Q: A phenylalanine sits on a strand in the binding site of a HotDog ACOT-type domain-containing protein from a Marinimicrobia bacterium. That protein is the target, and the design is an 88-residue minibinder.

Target: MSKKTVKDTQVIMHELVLPNDTNLLGNVLGGRVMHLMDMCAAMSAYKHARSAVVTASVDQLDFLAPAKMGDIMILKSSVNFTGGSSMEVGVRIESENPKTGNTRHTVSAYLTFVSLNENGKPQKISDVNPETEIEHTRFSAGRERYNQRRDRIKRSKNN

Starting binder: MRLRFLLFFNENGDLVVEIEDPDGEIRVKLVITEDENGDYELTPVNGPGVKSITVTYPDGSTQVFSVKELAKEFQPIFPRMRPYRRLR

A model of the two together, with the target as the first chain:
């Protein structure tokens, strides 16, 4: 009944890289990045499902460039694709040098969240509705990744 | 030049980290377990032991992850990860 657009799920976070978030070389710790990534993506999933959600998988987590102490991390996420109870959320992280304004693509990932009912079981959610060409492309790619995850599980069971 | 991680639950319900090279080949497959002190560990499933993973970025900078420290790096998301069935 209620139609949910991709735009309705968009989340943007900004985080300053603090000294305690970095290793000895001044690069942000991977665990800090993963924490922020999951938080940002979970908010997109909440905006869509309006329910408790859990993280089922992290796919194609690509580390492309380090974020440095003093950088501003800019995290953007939105729902790409929905299954019956699941949502694939894409997350992109850029890091901005605060002195120059130059940005780098630091991380990309796809996370799968599942909506839970009050009993902790998966429940059905509304379909996400892409509107722009880019959103349709992400939806189609998300469907392909969804099928690949299902195929991976099936192969594991046959062992 | 990227290092790609996948985190998912296998058929036994174990939380698995797969690490792929740019060609899509699985270089490392590790199971995440919790020890008696509540600390998380990564252990190899089907391959030679791996002590560290180095990420080299296009600008030439590097970041090194030890296997022990990777467990701690992934720890923030473990409590939120659950095996489950999906509704269609």
């Amino acid at each position: 009944m209620s139609k949910k657009t991709v735009k309705d799920t968009q989340v943007i976070m900004h985080e300053l890289v603090l000294p305690n978030d970095t290793n000895l070389l001044g690069n942000v710790l991977g665990g800090r990045v993963m924490h922020l990534m999951d938080m940002c993506a979970a908010m997109s999933a909440y905006k869509h499902a309006r329910s408790a959600v859990v993280t089922a998988s992290v796919d194609q987590l690509d580390f492309l460039a380090p974020a440095k102490m003093g950088d501003i991390m800019i995290l953007k996420s939105s729902v790409n694709f929905t299954g019956g109870s699941s949502m694939e959320v894409g997350v992109r992280i850029e890091s901005e040098n605060p002195k120059t304004g130059n940005t780098r693509h630091t991380v990309s990932a796809y996370l799968t969240f599942v909506s839970l009912n009050e009993n902790g079981k998966p429940q059905k959610i509304s379909d996400v509705n892409p509107e722009t060409e880019i959103e349709h492309t992400r939806f189609s790619a998300g469907r392909e990744r969804y099928n690949q995850r299902r195929d991976r599980i099936k192969r594991s069971k046959n062992n | 030049m990227r290092l790609r991680f996948l985190l998912f639950f296998n058929e036994n319900g174990d939380l698995v980290v797969e690490i792929e090279d740019p060609d899509g080949e699985i270089r490392v497959k590790l199971v995440i377990t919790e020890d008696e002190n509540g600390d998380y560990e990564l252990t190899p499933v089907n391959g030679p032991g791996v002590k560290s993973i180095t990420v080299t970025y296009p600008d030439g900078s590097t970041q090194v992850f030890s296997v022990k420290e990777l467990a701690k790096e992934f720890q923030p998301i473990f409590p939120r990860m659950r095996p489950y069935r999906r509704l269609r």

How do they meet?

A: The binder's first strand pairs with target Val58, Gln60 and Leu61, beside that phenylalanine, Phe63. Its helix lies across target Met34, Asp38 and Val54 to Ser57. All structures and binding effects here are computed predictions, not experimental findings. Each step makes replacements in the reference, the best binder so far.

Q: Could Leu7→Met + Ile32→Val weaken the interaction with the target?

A: Unlikely; the pair is predicted to strengthen it and becomes the reference. Like leucine, Met7 packs against target Val58 and forms a backbone hydrogen bond with it. Position 32 has no lasting target contact either way. Binder Leu87 newly touches target Ser85, but the contacts don't clearly explain the gain.

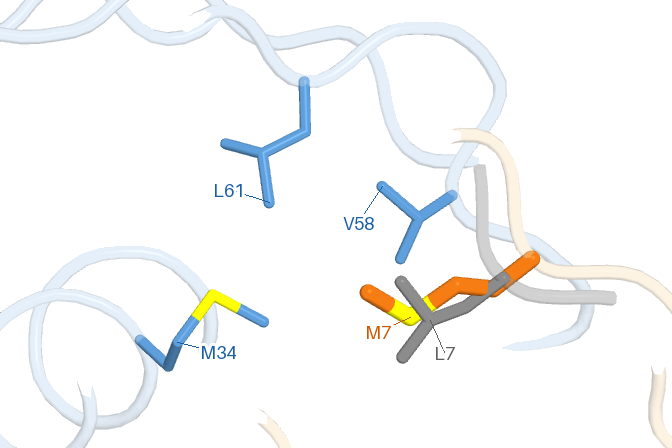
Leu7→Met beside target Met34, Val58 and Leu61, with the old side chain gray, the new one orange and target residues blue. The close-ups each come from a single predicted structure, whose polar contacts are dashed; the discussion ignores those that don't recur across predictions.

Q: Say whether Leu6→Tyr raises binding.

A: It does in the prediction, and Tyr6 stays. On the binder's first strand, leucine only grazes the target, whereas tyrosine rests against target Asp59, Gln60 and Arg152. A longer ring with a polar tip plausibly suits this polar patch. Binder Phe8 also gains target Ile153 and Ser156, and binder Glu18 forms a salt bridge with Arg152.

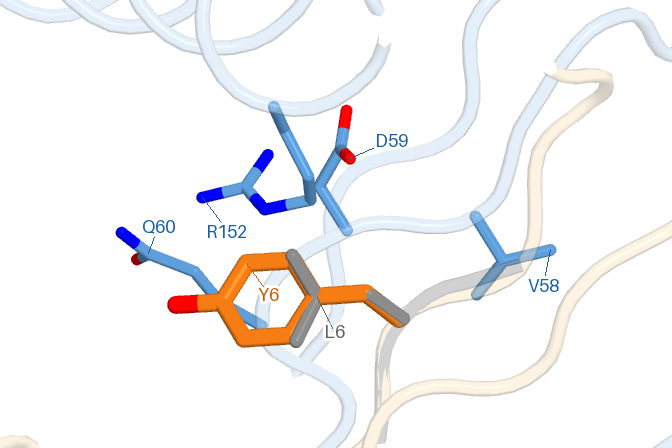
Leu6→Tyr beside target Val58, Asp59, Gln60 and Arg152.

Q: Is the Tyr6→His + Phe9→Met + Arg82→Lys + Arg86→Ile variant going to bind worse?

A: Yes, predicted binding is worse, so the reference stands. His6 hydrogen-bonds to the backbone of target Gln60 but gives up Asp59 and Arg152. Lys82 loses arginine's contact with target Val54 and its backbone bond to Thr55. Positions 9 and 86 hardly touch the target to begin with. No single replacement can be blamed.

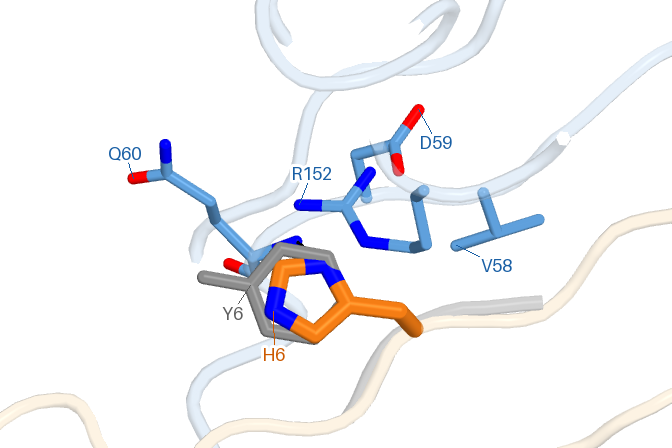
Tyr6→His beside target Val58, Asp59, Gln60 and Arg152.

Q: Is the Glu73→Met version a better binder than the reference?

A: No, it is predicted to be far poorer and is dropped. Glu73, in the binder's helix, hydrogen-bonds to the backbone of target Gly30. Methionine instead lands against target Met34 and Asp38, the binder shifts, and its Phe5 loses a backbone bond to target Gln60. In this design, that displacement may be the cost.

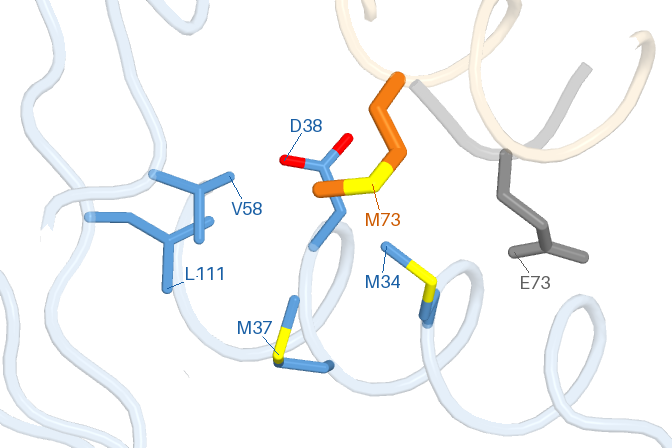
Glu73→Met, with the earlier binder overlaid, near target Met34, Met37, Asp38 and Val58.

Q: What does Phe8→Lys + Glu11→Leu do to affinity?

A: It sharply reduces predicted affinity, and neither is kept. Phe8 lies against target Arg152, Ile153 and Ser156; lysine loses that packing and brings a positive charge near Arg152. Leu11 cannot keep glutamate's salt bridge to target Lys157, and the binder shifts. Both changes seem ill suited to this positively charged target helix.

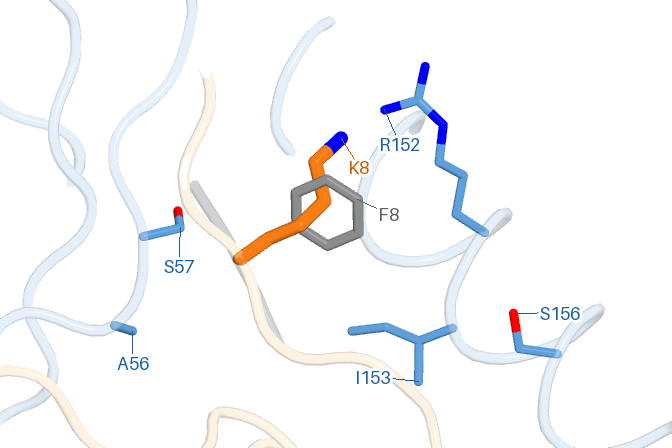
Phe8→Lys near target Arg152, Ile153 and Ser156.

Q: Could Ile77→Leu weaken the interaction?

A: Unlikely; predicted binding stays similar, and Ile77 remains. Both side chains reach from the binder's helix to target Met34 and Asp38. Leucine adds Met37, but swapping similarly sized hydrophobic groups apparently matters little here.

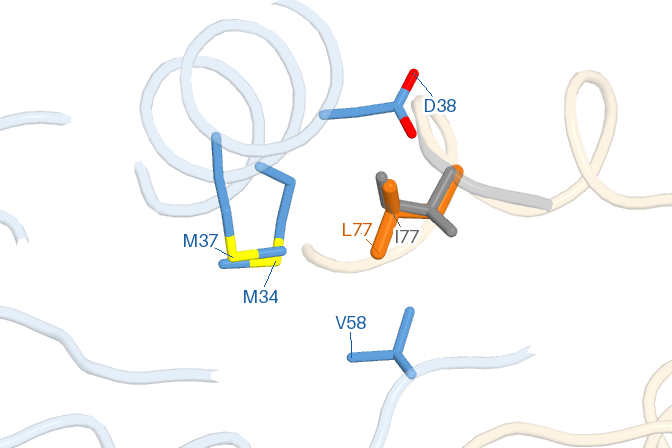
Ile77→Leu beside target Met34, Met37, Asp38 and Val58.

Q: Say whether Phe5→Ala + Ile77→Val + Arg80→Asn + Tyr84→Arg raises binding.

A: It doesn't; it lowers predicted binding greatly, and the set is discarded. Ala5 loses target Phe63, Val77 loses Met34 and Asp38, and Arg84 leaves tyrosine's hydrophobic patch of target Val54, Val114, Leu116 and Pro122. Asn80 trades a salt bridge with target Asp38 for hydrogen bonds. The binder shifts, probably because several anchors go at once.

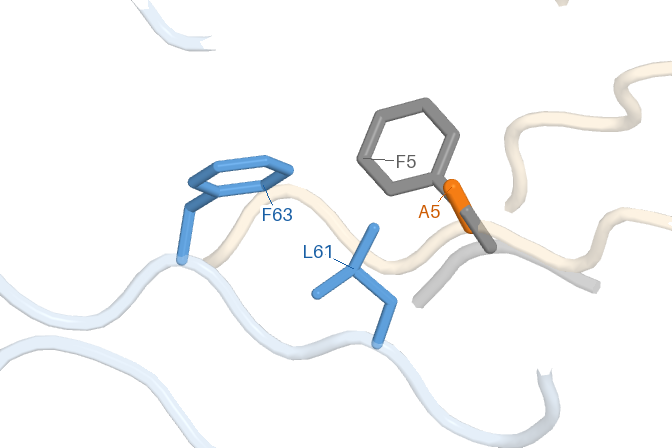
Phe5→Ala beside target Leu61 and Phe63.

Q: Is the Pro58→Leu + Gln63→Glu + Pro76→His + Met81→Leu variant going to bind worse?

A: No, it is expected to bind better and becomes the reference. Binder loop residue 58, previously out of contact, now packs against target Leu64 and forms a backbone hydrogen bond with it, perhaps helped by the amide hydrogen that proline lacks. Glu63 gains hydrogen bonds to target Asn23 and Asn27. His76 loosens contact with target Gly31 and His35, while Leu81 keeps Thr55 and Ser57. The credit belongs to the set.

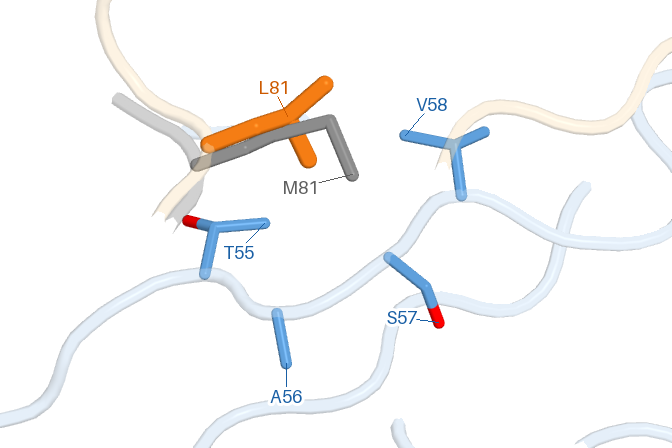
Met81→Leu beside target Thr55, Ala56, Ser57 and Val58.

Q: Is the Tyr6→Asn + Asn10→Gln + Val45→Ala + Leu58→Glu version a better binder?

A: No, it is modelled as much poorer and is set aside. Asn6 bonds to the backbone of target Gln60 but loses the ring's packing. Gln10 loses a hydrogen bond to target Ser156, and Glu58 only brushes target Leu64, without the backbone bond. Position 45 has little contact to lose. The losses at both ends of the strand pairing probably add up.

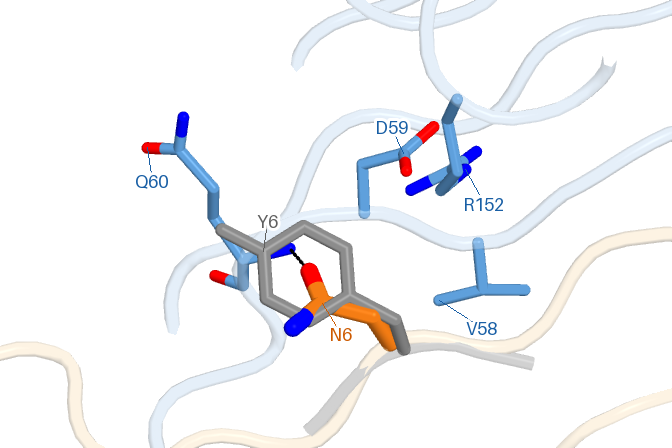
Tyr6→Asn beside target Val58, Asp59, Gln60 and Arg152.

Q: What does Arg4→Lys + Asp14→Glu + Pro79→Arg + Arg85→Ala do to affinity?

A: It raises computed affinity, and all four are carried forward. Lys4 keeps the salt bridge to target Asp62, and binder Arg2 gains one. Binder Leu81 adds target Ala56. Positions 14, 79 and 85 make little or no target contact, so the source of the gain is unclear.

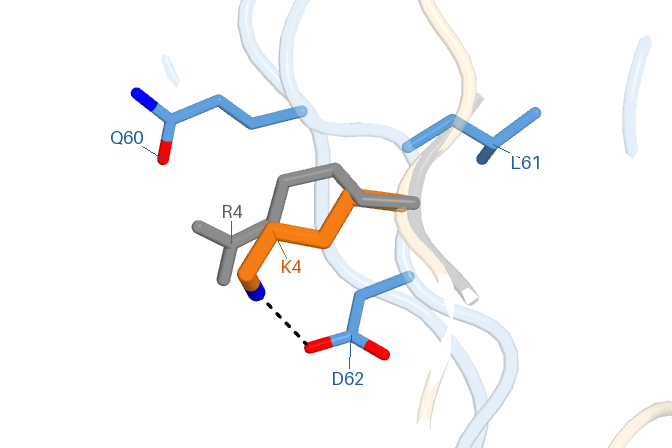
Arg4→Lys beside target Gln60, Leu61 and Asp62.

Q: Could Tyr6→Glu + Glu11→Trp weaken the interaction?

A: Unlikely; it should stay similar by prediction, so the reference is unchanged. Glu6 gains a salt bridge to target Arg152 and hydrogen bonds to Gln60, but sits near negatively charged Asp59. Trp11 still touches target Ile153 and Lys157 but forfeits the salt bridge, and binder Glu18 loses its own to Arg152. Gains and losses may cancel.

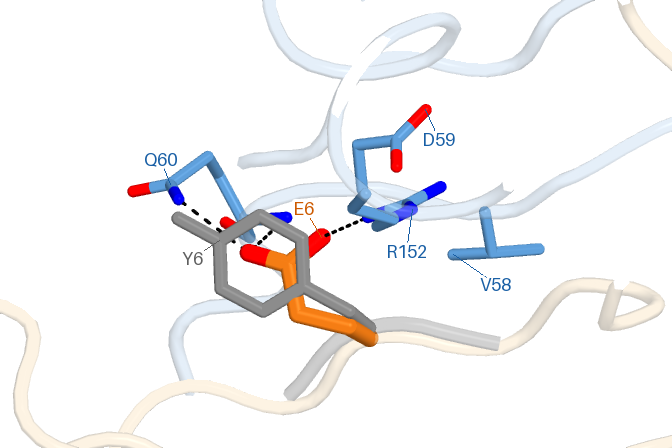
Tyr6→Glu beside target Val58, Asp59, Gln60 and Arg152.

Q: Say whether Lys4→Leu + Glu63→Asp + Phe74→Arg + Leu81→Val raises binding.

A: It doesn't; predicted binding falls steeply, and the set is rejected. The variant has no reliable modelled placement, so its contacts are unknown. In the reference, Lys4 pairs with target Asp62, Phe74 packs against target Met34 and Phe63, Leu81 covers target Thr55 to Ser57, and Glu63 makes only glancing contacts. Losing a salt bridge while putting charge into a hydrophobic patch is a plausible cause.

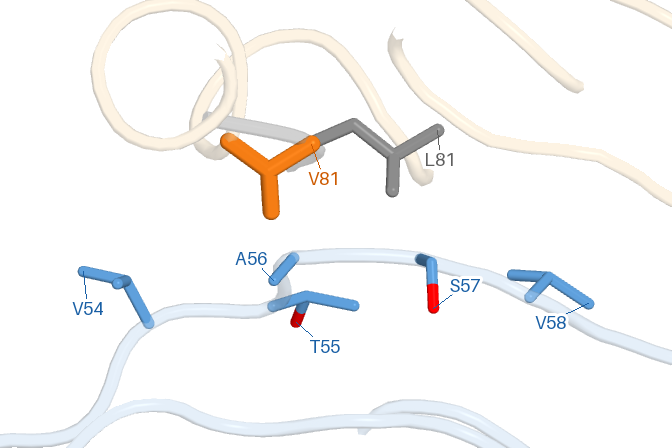
Leu81→Val, overlaid on the reference, near target Thr55, Ala56 and Ser57.

Q: On the present reference, is the Ile77→Leu variant going to bind worse?

A: No, about equally in the model, and isoleucine stays. Leucine keeps target Val58 and exchanges Asp38 for Met34 and Met37. Again, either hydrophobic shape seems to fit.

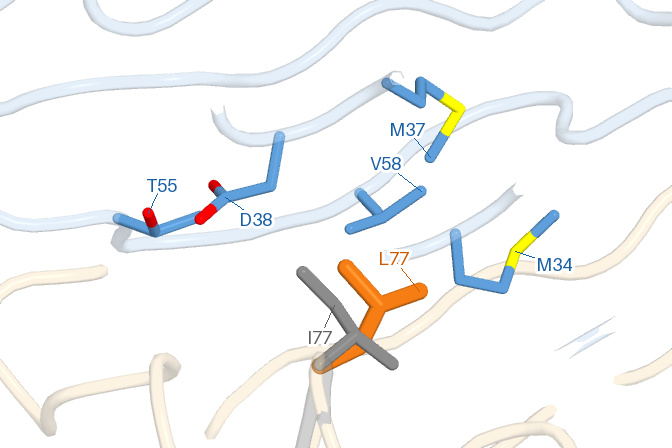
Ile77→Leu beside target Met34, Met37, Asp38 and Val58.

Q: Is the Val55→Ile + Glu73→Met version a better binder?

A: Yes, it is the better predicted binder and becomes the reference. Ile55, on a binder strand, packs against target Phe63, which valine scarcely reaches. Met73 gives up hydrogen bonds to target Gly30 and Gly31 but settles against Gly30 and Phe63, suggesting a hydrophobic cluster around the ring. Methionine alone displaced the earlier design, so its effect seems to depend on context, whether Ile55 or the intervening replacements.

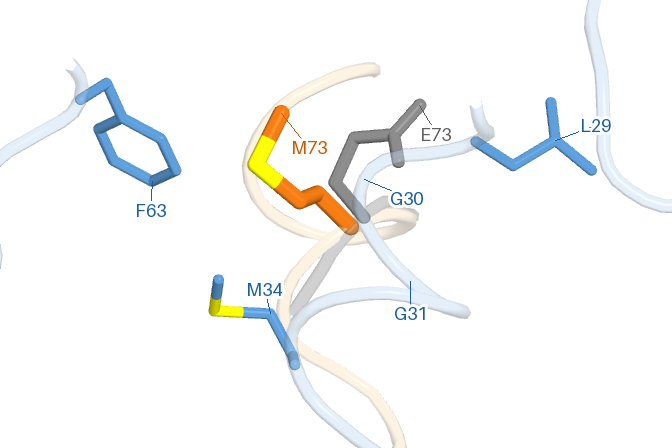
Glu73→Met beside target Leu29, Gly30, Gly31, Met34 and Phe63.

Q: What does Glu18→Trp + Glu63→Met do to affinity?

A: It greatly reduces predicted affinity, and the reference stands. Trp18 replaces a salt bridge to target Arg152 with packing on that helix. Met63 goes from skimming target Asn23 and Asn27 to lying against Val28, Leu29, Gly30 and Phe63. The binder shifts, its Lys4 loses the salt bridge to target Asp62, and its Leu58 leaves target Leu64. The new packing apparently fails to compensate.

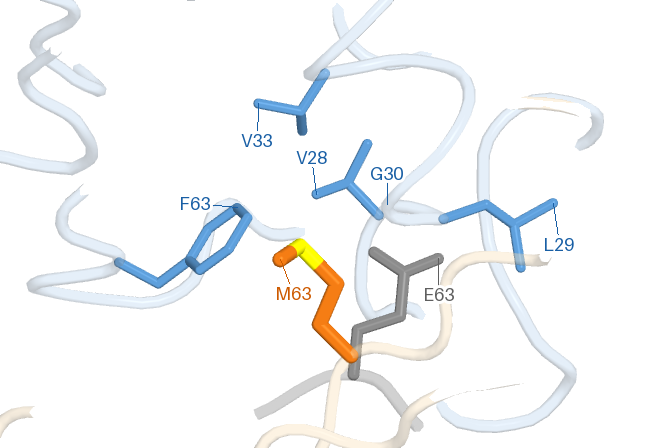
Glu63→Met, with the earlier binder overlaid, near target Val28, Leu29, Gly30 and Phe63.

Q: Which design is best overall?

A: The one completed by Val55→Ile + Glu73→Met. It is predicted to bind far better than the start, with a confidently modelled interface.

Final binder: MRLKFYMFFNENGELVVEIEDPDGEIRVKLVVTEDENGDYELTPVNGPGVKSITITYLDGSTEVFSVKELAKMFQHIFRRLRPYARLR

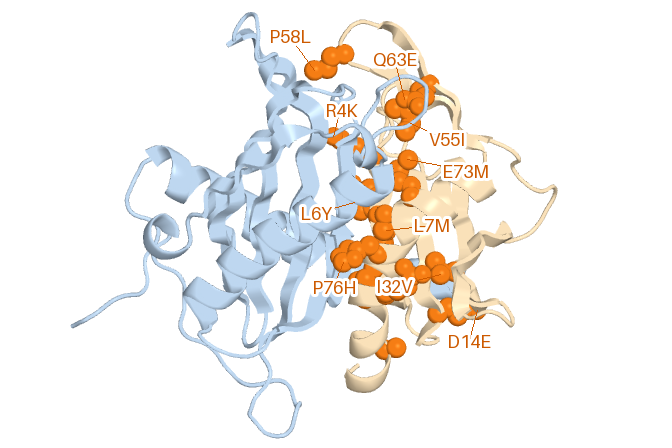
The whole final complex, with the target pale blue, the binder pale orange and side chains that differ from the start as orange spheres.

Q: What does this target want from a binder?

A: The predictions favor backbone pairing from binder positions 5, 7 and 58 to target Val58, Gln60, Leu61 and Leu64. They favor hydrophobic side chains around target Phe63, here binder Phe5, Ile55, Tyr57, Met73 and Phe74, although Met73 depends on its surroundings. Along the binder's helix, isoleucine or leucine at 77 suits target Met34, Leu81 covers Thr55 to Ser57, and Tyr84 meets Val54 and Val114.

Near target Arg152, they favor aromatic rings at binder 6 and 8 and glutamates at 18 and 20. Positive charges at binder 4 and 80 complement target Asp62 and Asp38.

They disfavor positive charge beside target Arg152, shrinking or charging the hydrophobic anchors, and added packing that displaces the binder from its strand pairing. Most of these warnings come from combined replacements, so each position's share remains uncertain.